Student: What is the target, and where is its site?

Tutor: It is a NadR/Ttd14 AAA domain-containing protein from Bacteroidota, possibly a single domain of it. The modelled site is mostly helical, with charged, polar and hydrophobic side chains.

Student: The target sequence is: MIFVLTGPESTGKTTLANHFSRTYNAPLVEEYARTFLENLNRDYTITDVIEMASTQLKMEQEAIKQNTSILFLDTDLITYSIWLKVKYNTTIDWVDDAISNQPNKHYFLCAIDVPWETDPLREHPNEKDRKTLFQFHLSLLEKHQYPYTILSGSLDERIAKCKETIDFISNNPSTK

Our first baseline, a 63-residue minibinder, is: MTKKERMEKLVREHFKADGFSEEEFEKNKATGLSLKYIALWARMKGDHSEESDRIFDEIEALQ

Computed backbone of the complex, before any changes:
Amino acid sequence: MIFVLTGPESTGKTTLANHFSRTYNAPLVEEYARTFLENLNRDYTITDVIEMASTQLKMEQEAIKQNTSILFLDTDLITYSIWLKVKYNTTIDWVDDAISNQPNKHYFLCAIDVPWETDPLREHPNEKDRKTLFQFHLSLLEKHQYPYTILSGSLDERIAKCKETIDFISNNPSTK
Amino acid sequence: MTKKERMEKLVREHFKADGFSEEEFEKNKATGLSLKYIALWARMKGDHSEESDRIFDEIEALQ
């Protein structure tokens, strides 16, 4: 079963992904953009985003070929589709096609709650933007009718919700 | 007016309230993305206003 941690930036998705990879002793496909951007000595371009999307998909497909019982993805092409639309007002046919033809996944969509991030001023000039980014994710998941679980509240509450969901799905692998 | 035609009218008005031209609306519509999805784009990239927010609330209510 493939589980995807997704959502807007700074929502704790990577922390959860690492936690559950260790907890279930399952492989994790990391977000390639982190490595790419940390090593980039210039501003990124639309071509860089498309290359990152291609690499992310290749990493995902290689991991799926291992046929493990559980596989965790720290993001997938939905994030890159949103990135291309938001930053460049662009859609890329092969990205959209790959999303539409993907294997079955369960999405953990991280909400933009702030209970675990320090907010000394409550002045979040990006709060409206982060809420809108969450709506982008939700809209795509609902359009494709992909199963998802919204994660909100504290880190401990999110961990508990993820574990409950993973254990349920892993113990009920058929349509019972 | 159908629900689809009503949604298109609201999203077009939302683009205008966010400061986008008719050409920009038609460009976004031509991508094949849903009307709600391109409205989210306009909301993020546009000139935020009380009128823009009110129209967006109508879009969300219409589904």

How is each substitution judged?

Tutor: Against the baseline, the best design so far. Structures and effects on binding alike are computed rather than measured.

Student: Does L to I at position 40 of the binder improve or worsen binding?

Tutor: It is predicted to worsen it. Isoleucine branches nearer the backbone, which may suit helix 3 less well, but neither design has a reliable pose to confirm that.

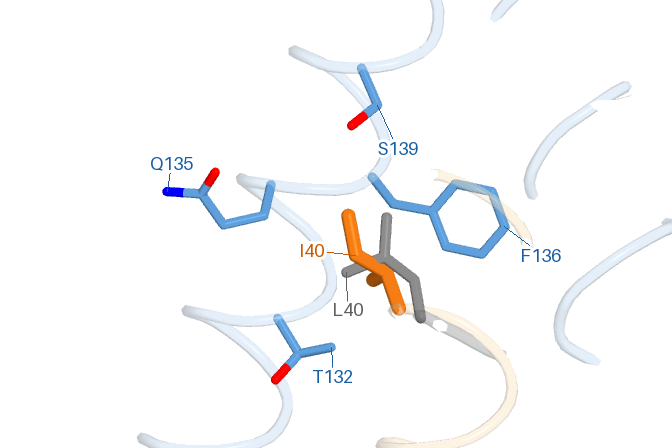
L to I at position 40, old side chain gray and new orange, with target T132, Q135, F136 and S139 in blue. Only one of the repeated predictions is pictured each time, with dashes for its possible hydrogen bonds; the text goes by what most predictions agree on, which may be fewer bonds.

Student: What is the expected effect of K to E at position 4?

Tutor: Essentially none, so K4 stays. This reverses a charge in helix 1, and the binder's placement remains uncertain.

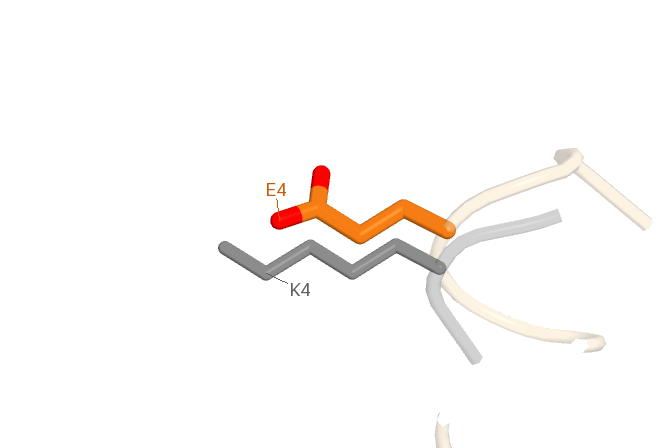
K to E at position 4, with no target residue close enough to draw.

Student: Could R to W at position 43 weaken the interaction?

Tutor: Yes, the prediction is weaker binding. A bulky aromatic replaces a flexible cation in helix 3, but there are no dependable contacts to explain the decline.

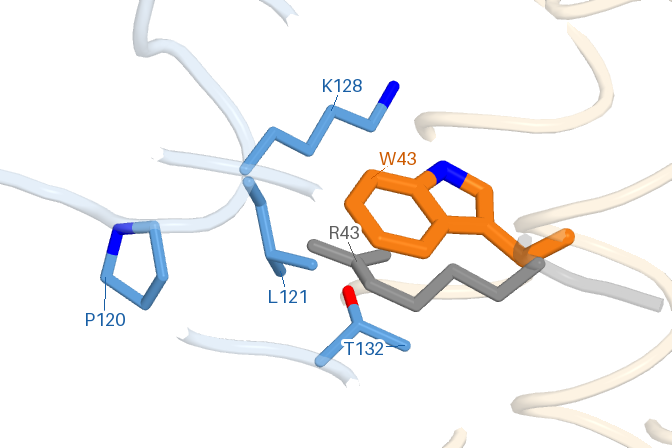
R to W at position 43, with target P120, L121, K128 and T132.

Student: With I to G at position 38, should we expect improvement?

Tutor: No, expect a decline. Glycine removes a hydrophobic side chain and may destabilize helix 3, though neither version docks convincingly.

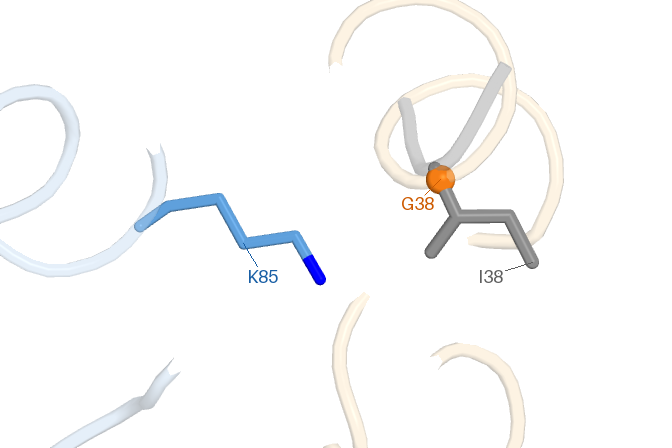
I to G at position 38, with target K85.

Student: Your verdict on F to M at position 56: tighter, looser or the same?

Tutor: About the same, by prediction, so F56 stays. This helix 4 position remains hydrophobic, and the pose remains unresolved.

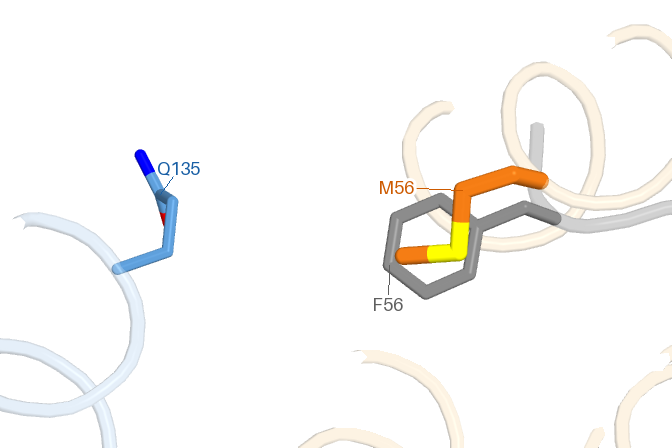
F to M at position 56, with target Q135.

Student: Up, down or flat for L to F at position 40?

Tutor: Predicted binding goes down. The ring may fit less well than leucine, but without a trustworthy pose that is conjecture.

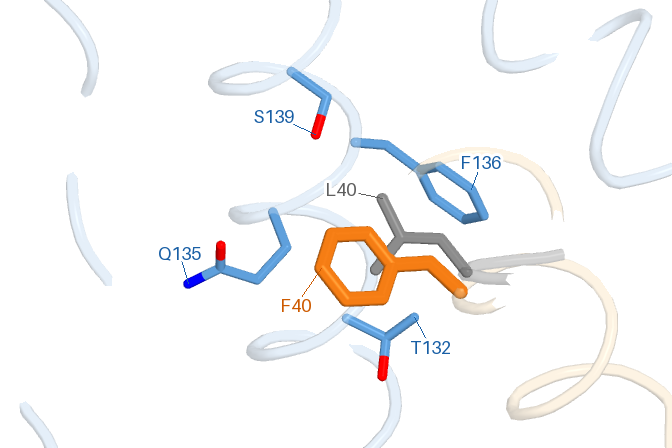
L to F at position 40, with target T132, Q135, F136 and S139.

Student: Does H to N at position 48 help or hurt binding?

Tutor: It is predicted to help, and N48 enters the baseline. The binder now has a credible pose, yet this small polar loop residue only grazes target K128, so its contacts hardly explain the gain.

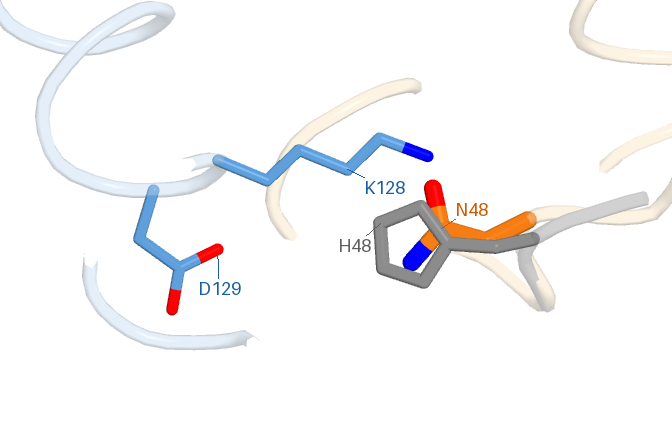
H to N at position 48, with target K128 and D129.

Student: What should I expect from K to L at position 45?

Tutor: It is expected to diminish binding greatly. Binder K45, in helix 3, hydrogen-bonds to the backbone of target V86. Leucine's side chain cannot, which may be why the pose becomes uncertain.

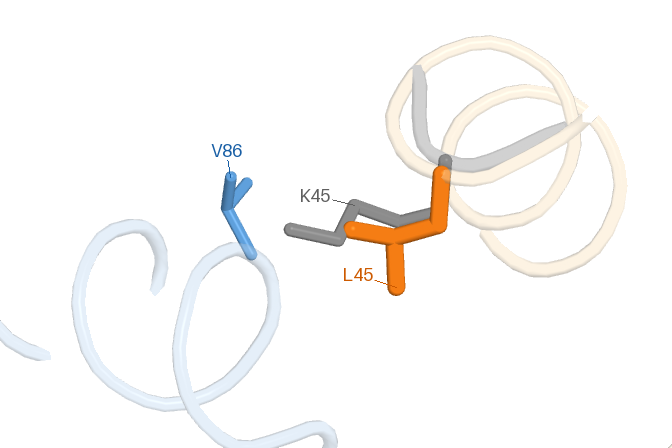
K to L at position 45, laid onto the earlier design's pose, with target V86.

Student: Could K to Y at position 36 weaken the interaction?

Tutor: Unlikely; it is predicted to strengthen it, and Y36 is carried forward. The lysine in helix 3 has no lasting target contact, whereas tyrosine rests against target S139. Its broad ring plausibly offers more packing surface.

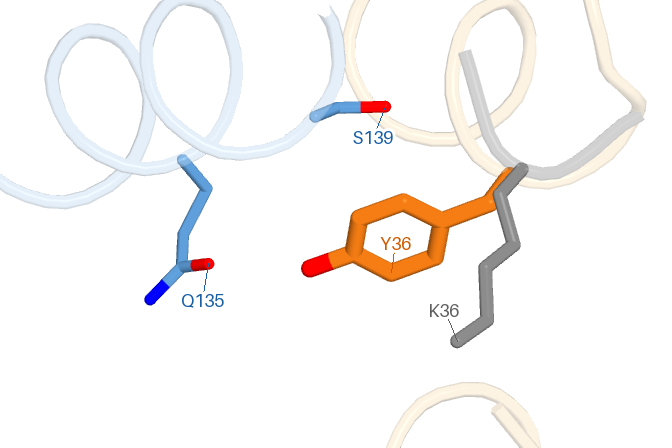
K to Y at position 36, with target Q135 and S139.

Student: If we introduce L to E at position 33, should the binder improve?

Tutor: Yes, improvement is expected, and E33 joins the baseline. In this loop, leucine lies against target K85 and T91. Glutamate gives up T91 but keeps the K85 packing and adds a salt bridge to it, the likely benefit. Meanwhile, binder N28 shifts its hydrogen bond from target K85 to N89.

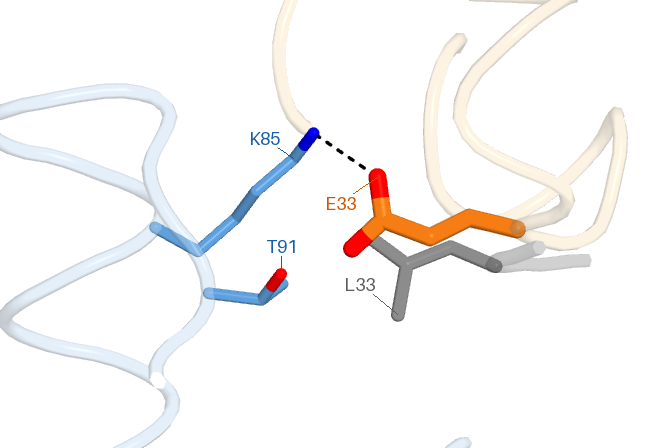
L to E at position 33, with target K85 and T91.

Student: Tighter, looser or the same with L to D at position 40?

Tutor: Far looser, the prediction says. In the baseline, L40 nestles against target T132, Q135 and F136; with aspartate, no reliable pose emerges. Burying a charge beside that phenylalanine is probably costly.

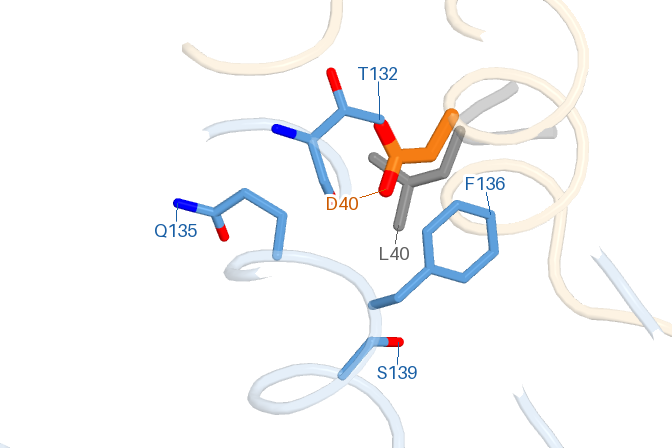
L to D at position 40, laid onto the earlier design's pose, with target T132, Q135, F136 and S139.

Student: Is binding up, down or flat with Y to W at position 36?

Tutor: Predicted flat, so Y36 stays. Tyrosine hydrogen-bonds to target Q135 and touches S139, while tryptophan leans on Q135 instead. The new packing may offset what is lost.

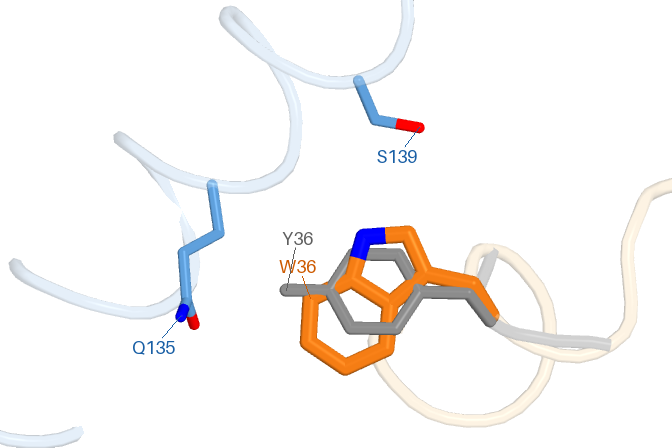
Y to W at position 36, with target Q135 and S139.

Student: Does L to S at position 40 improve or worsen binding?

Tutor: It sharply worsens predicted binding. Leucine's fit against target T132, Q135 and F136 gives way to an uncertain pose. Serine is uncharged, so this trial suggests that losing hydrophobic bulk is damaging in itself. The earlier isoleucine and phenylalanine trials suggest shape matters too.

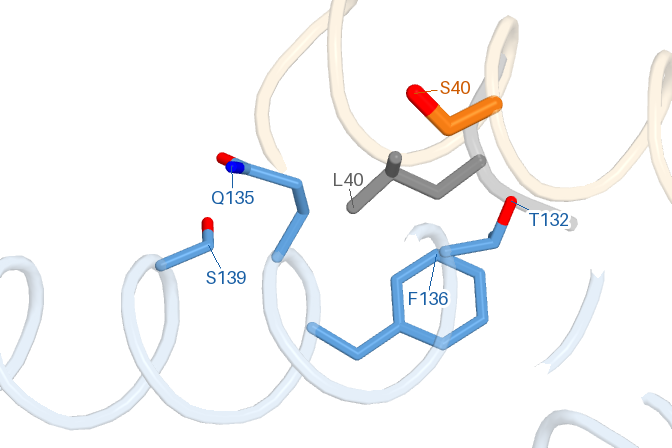
L to S at position 40, with target T132, Q135, F136 and S139.

Student: What is the expected effect of E to A at position 33?

Tutor: Much weaker binding is expected. Alanine cannot form the salt bridge to target K85, and the binder's placement becomes doubtful. Since the earlier leucine holds a pose without any charge, lost packing probably contributes as well.

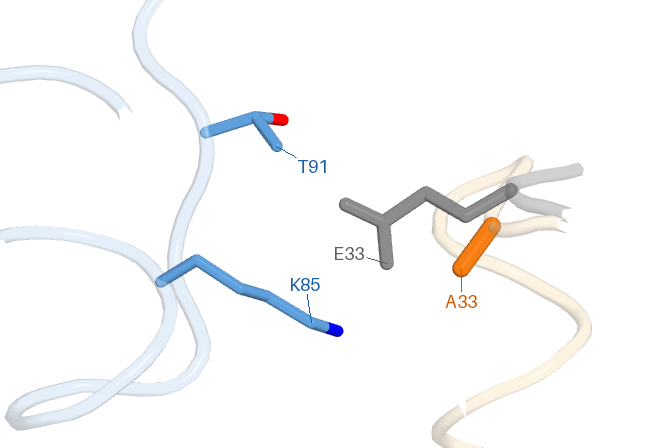
E to A at position 33, with target K85 and T91.

Student: Could Y to R at position 37 weaken the interaction?

Tutor: Yes, a large loss is predicted. From helix 3, tyrosine spans target K85, F136 and L140. Arginine retains only F136, and binder M44 loses its own contact with F136. A cation seems poorly suited to a hydrophobic patch bordered by lysine.

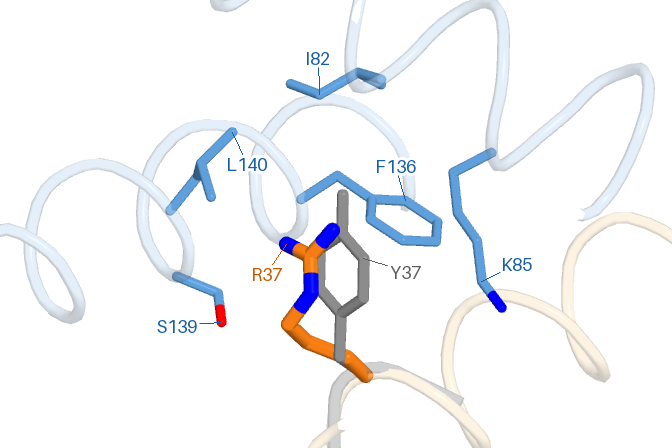
Y to R at position 37, with target I82, K85, F136, S139 and L140.

Student: Should we expect improvement from D to E at position 53?

Tutor: No, expect no meaningful change; D53 stays. Either acid in helix 4 forms a salt bridge with target K128, and the longer glutamate also packs against it. Binder R43 gains a hydrogen bond to target T132 and no longer has its positive charge close to K128, but binder M44 loses contact with target F136. These shifts may cancel.

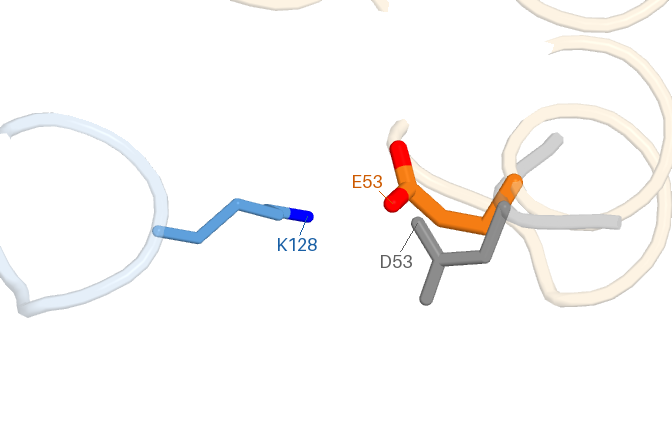
D to E at position 53, with target K128.

Student: Which design comes out best overall?

Tutor: The one combining H to N at position 48, K to Y at position 36 and L to E at position 33. It is predicted to bind far better than the start, with a confidently modelled interface.

Its sequence is: MTKKERMEKLVREHFKADGFSEEEFEKNKATGESLYYIALWARMKGDNSEESDRIFDEIEALQ

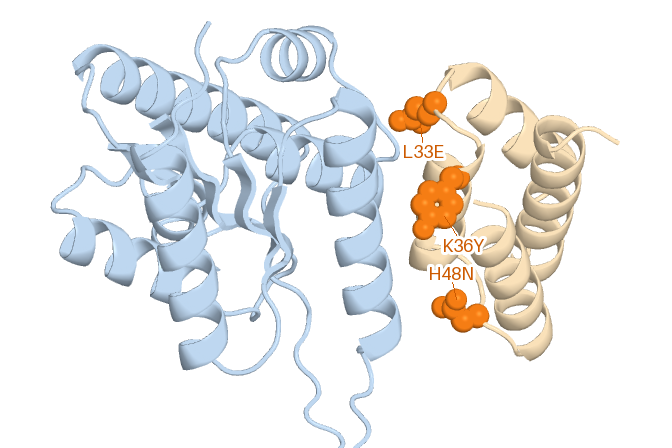
The final complex, target pale blue and binder pale orange, with side chains that differ from the start as orange spheres.

Student: What does this target want from a binder?

Tutor: The predictions favor a hydrophobic face on helix 3 around target F136. That means leucine at 40, which outperforms every replacement tried, and tyrosine at 37, reaching target K85 and L140. At 36, either tyrosine or tryptophan serves near target Q135. Binder M44 covers target V86, D129, T132, L133 and F136, while binder W41 meets target K85 and N89 and hydrogen-bonds to the K85 backbone, though no trial tests those positions.

Around that face, they favor acids opposite the target's lysines: glutamate at 33 for K85, and aspartate or glutamate at 53 for K128. They also prefer asparagine to histidine at 48, for unclear reasons.

They argue most strongly against small polar or acidic residues at 40, arginine at 37, alanine at 33 and leucine at 45. Glycine at 38 and tryptophan at 43 are disfavored too, though those results come without a reliable pose.